# Side-chain preferences of a minibinder against a Glycomyces YqcG domain protein

## Sequences and binding site

The target is a toxin YqcG C-terminal domain-containing protein from Glycomyces, possibly a single domain of it: MLNSTSTFKTAKGPAAPAPPKKRKRPPRQSVANDPYQRPKFNKSTKDKIWENAEKASADGKVRDPLTGKVMDKKDRWDGGHAPDWEFRKHKAAAEQYGTTIYPRSQFVKDYNTPDHVIPELPSSNQSHAGEGKGDEWAKLLKNRYGTPPP

The starting design is an 89-residue minibinder: SKISKMERRYRRIKRLFRRAARRRRRSGGNSPRDRYALNWVKRFLSRMKRYLDSSSSDPRDRRYRRRFDEDDILDNMEYLLDLLRSMLR

The site consists largely of target loops, including Arg63 to Lys69, Ala82 and Pro83, and Asn125 to Gly132. Short strands contribute Gly80, His81, Ile118 and Glu120, and helices contribute Ala56, Ser123 and Ser124. The binder meets this surface mainly with helix 2, joined by helices 3 and 4 and the loop between them.

All structures and effects on binding described here are computed, not measured. Mutations are always in the binder. Each mutant is built on and compared with the reference, the best design so far, and its mutations are kept only if it ranks higher.

## Helix 2 and the target's Pro65–Leu66 loop

The first mutant combines Phe44 to Ile with Tyr64 to Ser, and predicted affinity falls sharply. In helix 2, Phe44 covers target Pro65 and Leu66, whereas the shorter, branched Ile reaches only Pro65. Ser64, in helix 3, gives up the tyrosine's contact with target Gln126. Binder Trp40 also loses its hold on target Arg63 and Asp64.

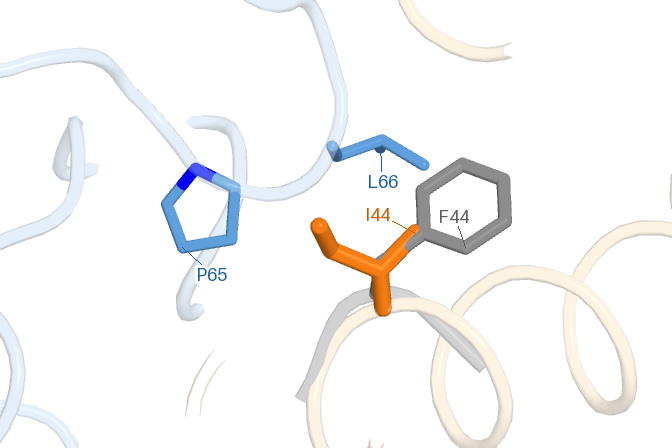
Phe44 to Ile beside target Pro65 and Leu66, with the old side chain in gray, the new one in orange and target residues in blue. Dashes in these pictures mark polar contacts in a single prediction; the text goes by what most predictions agree on, which may be fewer bonds.

Paired instead with Arg47 to Gln, Phe44 to Ile again ranks far worse. Arg47 forms a salt bridge with target Glu120 and hydrogen bonds to Asn125 and the Ser124 backbone; of these, neutral Gln keeps only the Ser124 bond. The losses at binder positions 40 and 44 recur, suggesting that the phenyl ring helps seat the helix against the loop.

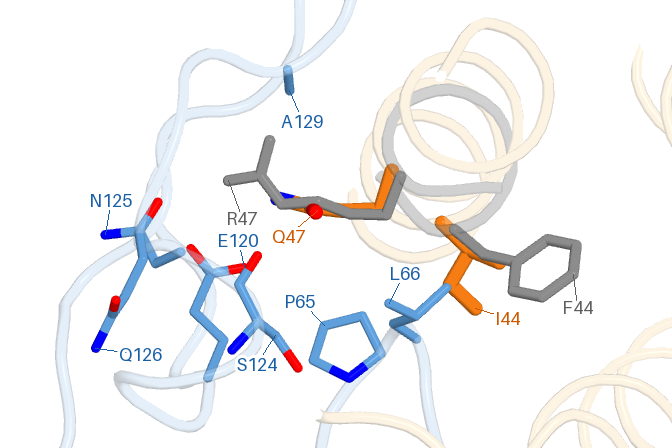
Arg47 to Gln and Phe44 to Ile, with target Pro65, Leu66, Glu120, Ser124 and Asn125.

Arg33 to Lys with Ile73 to Arg is predicted to impair binding severely. Lys33 preserves the positive charge and the contact with target Ala56. In helix 4, Arg73 touches target Thr67 in place of Leu66, and binder Met48 loses Leu66 too. A charged group probably suits the surroundings of that leucine poorly.

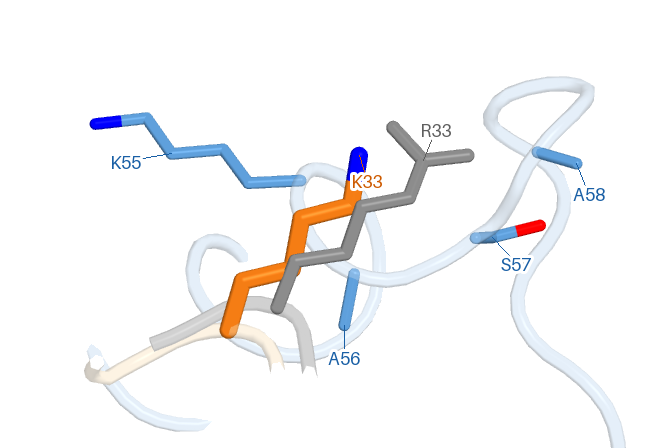
Arg33 to Lys near target Lys55, Ala56, Ser57 and Ala58.

The mutant carrying Arg43 to Gln and Asn76 to Met comes out behind in the prediction. Gln43 retains the arginine's contact with target Pro65 and its hydrogen bond to the His81 backbone, and adds a bond to Glu120. In helix 4, Met76 cannot reproduce the asparagine's hydrogen bonds to the backbone of target Pro65 and Leu66, making it the likelier liability.

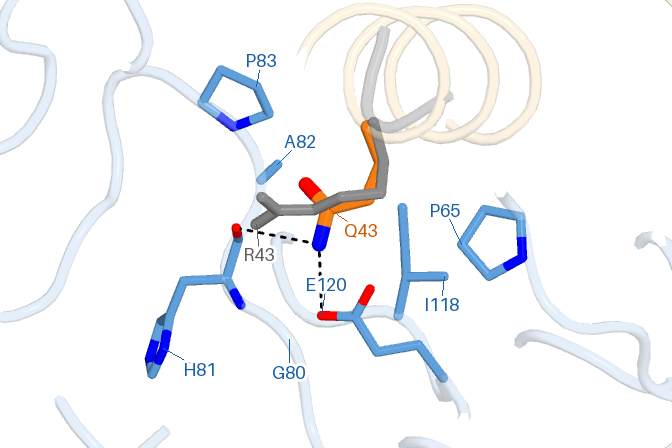
Arg43 to Gln among target Pro65, Gly80, His81, Pro83, Ile118 and Glu120.

With Arg43 to Asp and Ile73 to Thr, predicted affinity drops steeply. Asp43 trades contacts with target Pro65 and His81 for Pro83 and brings a negative charge close to Glu120, where repulsion is expected. The smaller, more polar Thr73 no longer holds target Leu66, and binder Phe44 disengages from the loop.

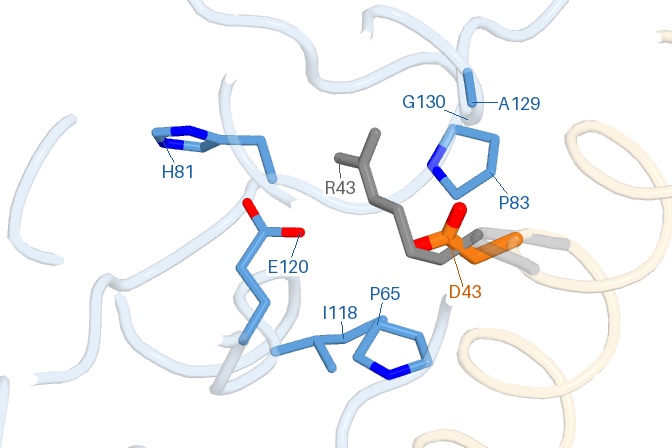
Arg43 to Asp with target Pro65, His81, Pro83, Ile118 and Glu120.

## The binder's loop and helix 4 around target Thr67

Arg33 to Gly together with Phe68 to Tyr ranks worse. Glycine removes the contact with target Ala56 and generally destabilizes helices. Phe68, in the loop before helix 4, spans target Leu66, Thr67, Ser123 and Ser124. Tyr keeps the first two but exchanges close packing against the serines for a hydrogen bond to the Ser123 backbone. Either mutation could be responsible.

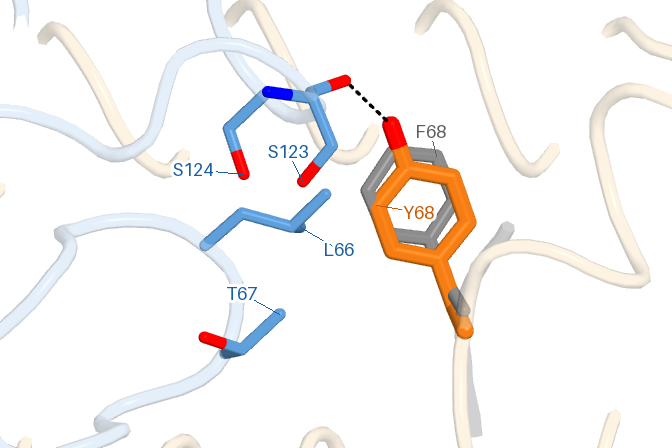
Phe68 to Tyr with target Leu66, Thr67, Ser123 and Ser124.

Lys42 to His with Asn76 to Tyr is predicted to be very harmful. His42, in helix 2, still touches target Pro83 but lacks the lysine's salt bridge to Asp84. Tyr76 spreads along the target loop and bonds to the backbone of Asp64 and Pro65, though no longer to that of Leu66. Binder Phe68 meanwhile loses target Ser123, so the bulky ring may disturb the neighboring fit.

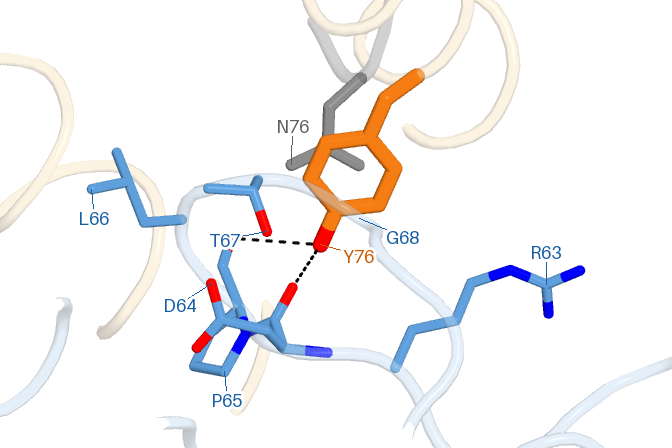
Asn76 to Tyr along the target loop from Arg63 to Gly68.

Combining Met48 to Gln with Phe68 to Tyr leaves the design far behind in the prediction. Met48, in helix 2, rests against target Leu66, which polar Gln only grazes. Tyr68 now holds only target Thr67, and binder Arg67 loses its hydrogen bond to the target's Ser123 backbone. The nonpolar cover over Leu66 thins from both sides.

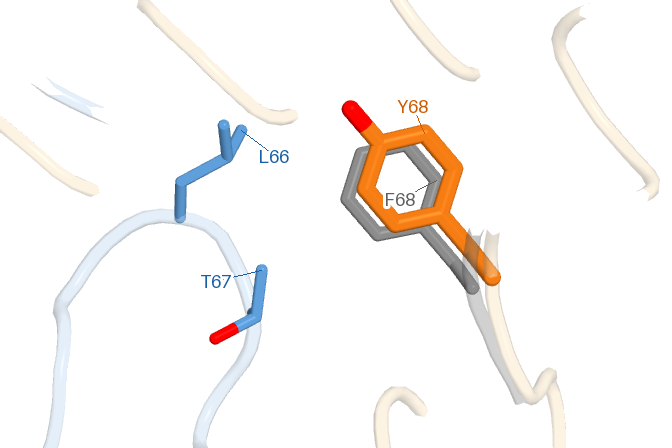
Phe68 to Tyr near target Leu66 and Thr67, with the old binder superimposed on the new pose.

Predicted affinity also falls heavily for Met48 to Lys with Phe68 to Ile. Lys48 scarcely reaches target Leu66. Ile68 keeps target Leu66 and Thr67 but misses both serines, and the bond from binder Arg67 disappears again. Phenylalanine seems better shaped to bridge these two target segments than either Ile or Tyr.

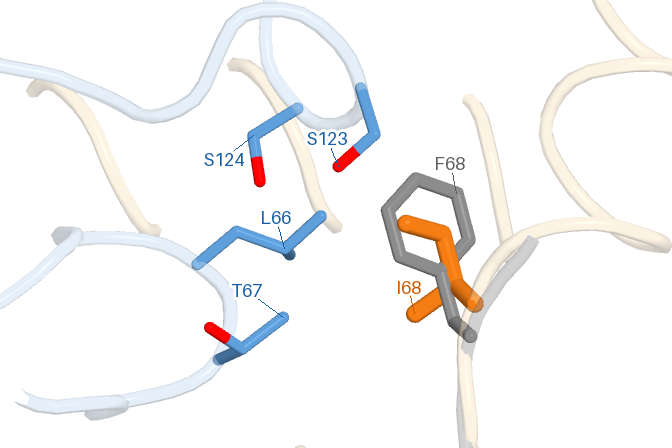
Phe68 to Ile with target Leu66, Thr67, Ser123 and Ser124.

Arg50 to Gln plus Asn76 to Leu ranks much worse. Position 50, in helix 2, only brushes the target near Gln126 in either form. Leu76 keeps target Thr67 and Gly68 but forfeits the backbone hydrogen bonds, while binder Met48 and Ile73 both lose target Leu66. The asparagine's amide plausibly helps hold the loop in register with these nonpolar side chains.

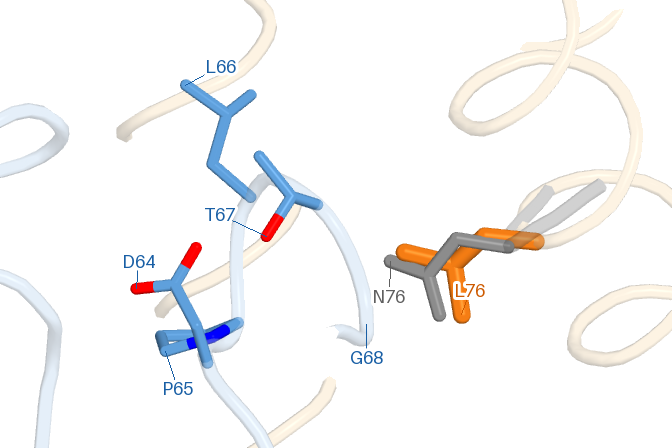
Asn76 to Leu beside the target loop from Asp64 to Gly68.

## Helix 2 opposite target Ala82 and Pro83

For Asn39 to Met with Ser46 to Gln, predicted affinity rises. Asn39 touches only target Ala82, while the longer, nonpolar Met also reaches His116 and Ile118. Ser46 hardly meets the target, whereas Gln extends to Pro83 and Gly130. Both mutations appear to fill unused space, and their contributions cannot be separated. This mutant becomes the reference.

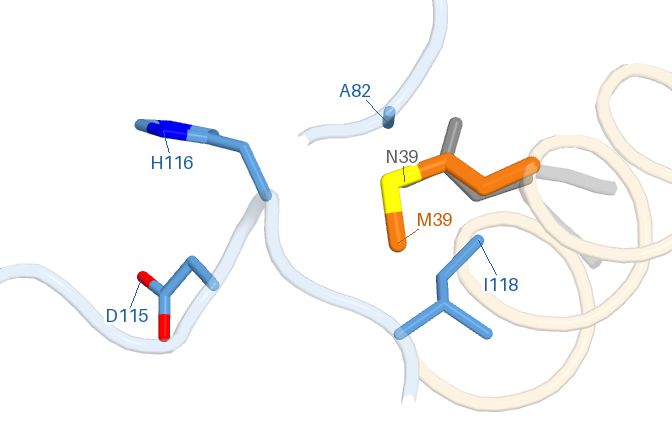
Asn39 to Met with target Ala82, Asp115, His116 and Ile118.

Lys42 to Ala with Arg43 to Leu is predicted to improve binding. Ala42 keeps target Pro83 but gives up the Asp84 salt bridge. Leu43 loses the arginine's bond to target His81 and the salt bridge it makes to Glu120 in this reference, and nestles among Pro65, Gly80, Pro83 and Ile118. Binder Tyr36 and Trp40 gain target Ile118 as Met39 loses it, and binder Gln46 bonds to target Glu86. Nonpolar packing apparently outweighs the lost charge pairs, and both mutations enter the reference.

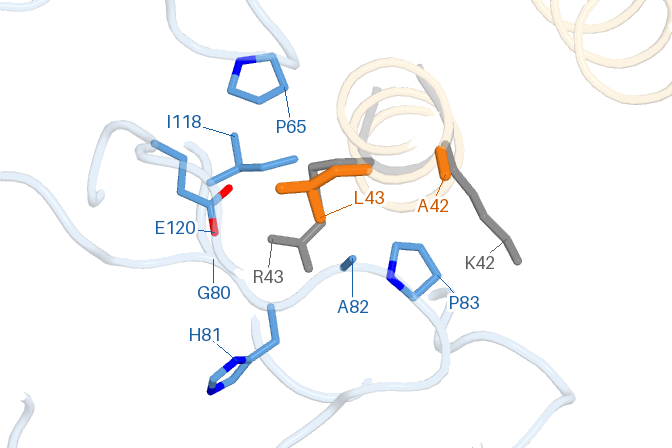
Arg43 to Leu and Lys42 to Ala, with target Pro65, Gly80, Pro83, Ile118 and Glu120.

## Hydrogen bonds and the rim of the interface

The mutant with Arg47 to Gln and Asn76 to Glu ranks worse. Gln47 still bonds to target Ser124, but a neutral hydrogen bond replaces the Glu120 salt bridge and the Asn125 bond is gone. Glu76 loses the bonds to target Pro65 and Leu66, as expected of a carboxylate that cannot donate hydrogen to backbone carbonyls.

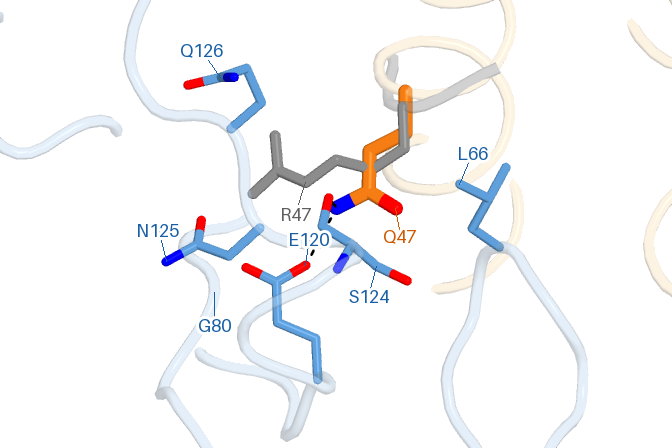
Arg47 to Gln with target Leu66, Glu120, Ser124 and Asn125.

Trp40 to Phe with Ile73 to Val leaves predicted affinity essentially unchanged, and the reference stands. Phe40 lacks the indole's hydrogen bond to the target's Arg63 backbone but covers the same residues: Arg63, Asp64, Pro65 and Ile118. Val73 retreats from target Thr67 and only skims Leu66. Binder Tyr64 picks up target Leu66 and Ser124, perhaps compensating.

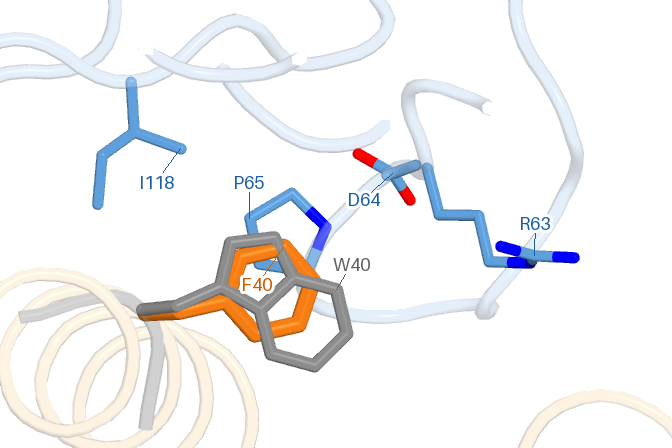
Trp40 to Phe against target Arg63, Asp64, Pro65 and Ile118.

Phe17 to His with Met39 to Arg is predicted to be harmless, though no improvement. Position 17, in helix 1, has no lasting contact with the target in either form. Arg39 keeps target Ala82 and adds His116 and a bond to the Asp115 backbone. The contacts do not explain why these additions bring no gain.

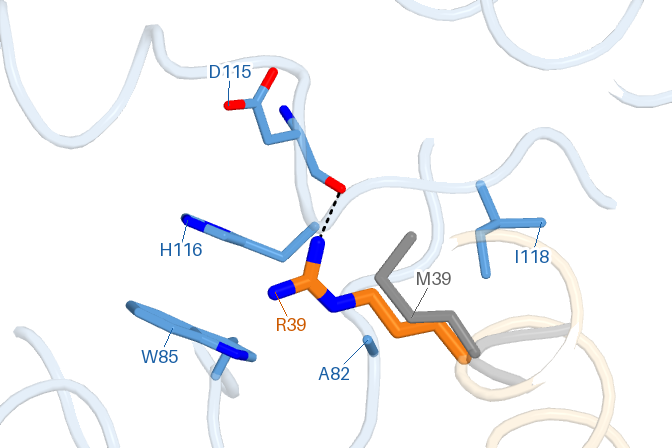
Met39 to Arg near target Ala82, Trp85, Asp115, His116 and Ile118.

Gln46 to Leu with Ile73 to Tyr comes out behind in the prediction. Leu46 touches target Pro83, Gly130 and Glu131 as Gln does, but cannot hydrogen-bond to Glu86 or the Gly130 backbone. Tyr73 keeps target Leu66 and Thr67, yet binder Phe68 loses target Leu66 and Ser123, possibly through crowding.

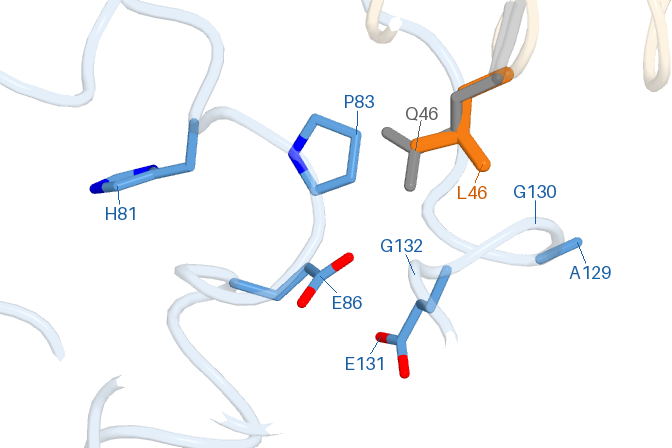
Gln46 to Leu with target Pro83, Glu86, Gly130 and Glu131.

Arg33 to Phe with Arg50 to Lys ranks level with the reference and is not kept. Phe33 exchanges the arginine's hydrogen bond to the target's Lys55 backbone for contact with Ala56. Lys50 preserves the charge and lies against target Gln126 and Ala129, as Arg does in this reference.

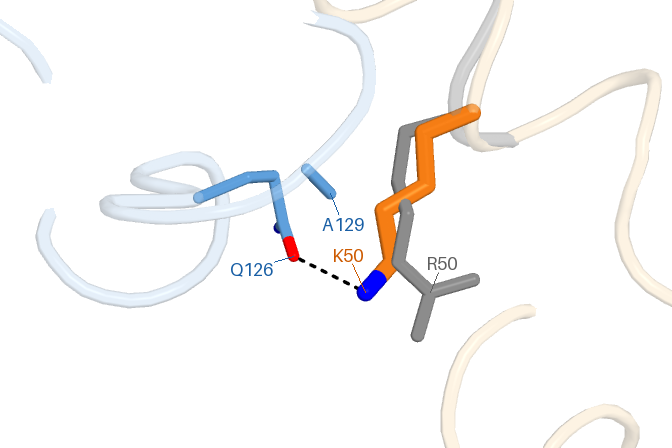
Arg50 to Lys beside target Gln126 and Ala129.

Predicted affinity holds about steady with Arg33 to Lys and Met39 to Leu, so neither is carried forward. Lys33 makes no persistent target contact, Leu39 keeps target Ala82, and binder Arg35 gains a bond to the target's Asp115 backbone. The tolerance of Lys33 here points to Arg73 as the main cause of their earlier joint loss.

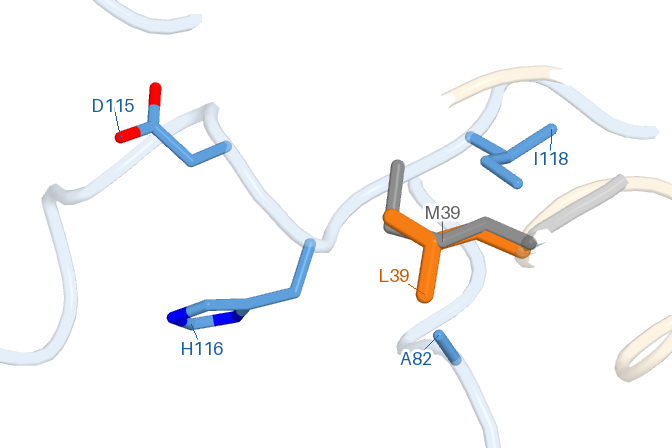
Met39 to Leu with target Ala82, Asp115, His116 and Ile118.

## The assembled interface

The best design overall carries Asn39 to Met, Lys42 to Ala, Arg43 to Leu and Ser46 to Gln, all in helix 2. It ranks far better than the starting design, and its interface is predicted with confidence.

Its sequence is: SKISKMERRYRRIKRLFRRAARRRRRSGGNSPRDRYALMWVALFLQRMKRYLDSSSSDPRDRRYRRRFDEDDILDNMEYLLDLLRSMLR

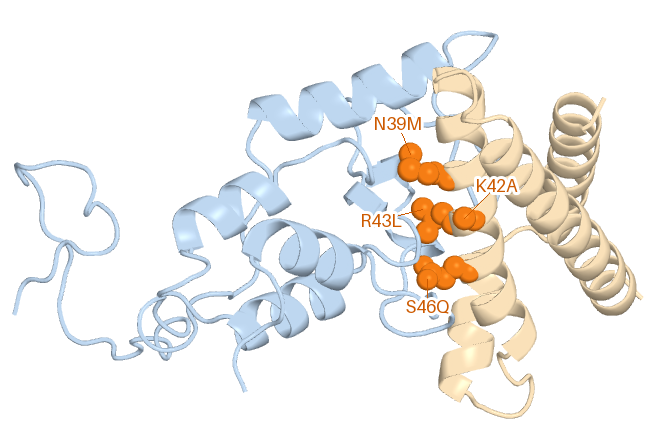
The whole final complex, with the target in pale blue, the binder in pale orange and side chains that differ from the start as orange spheres.

## What the target wants from a binder

Because mutations come in pairs, individual preferences are inferences. The predictions favor a nonpolar enclosure of target Pro65 and Leu66, built from binder Phe44, Met48, Phe68 and an aliphatic residue at 73, either Ile or Val. They also favor an aromatic ring at binder position 40 and Leu at 43, paired with Ala42, to cover the patch formed by target Pro65, Gly80, Pro83 and Ile118.

The favored polar side chains have specific partners. Binder Arg47 pairs with target Glu120, binder Asn76 with the target's Pro65–Leu66 backbone, and binder Gln46 with target Glu86 and Gly130. The rim is more permissive: binder position 39 accepts Met, Leu or Arg, position 33 accepts Arg, Lys or Phe, and position 50 accepts Arg or Lys.

The predictions argue against an acid near target Glu120, polar or charged replacements at binder positions 48 and 73, and extra bulk at 73. They likewise disfavor trading Phe44 or Phe68 for a branched side chain. Every mutant that replaces Asn76 ranks worse, even when the new residue covers more of the target.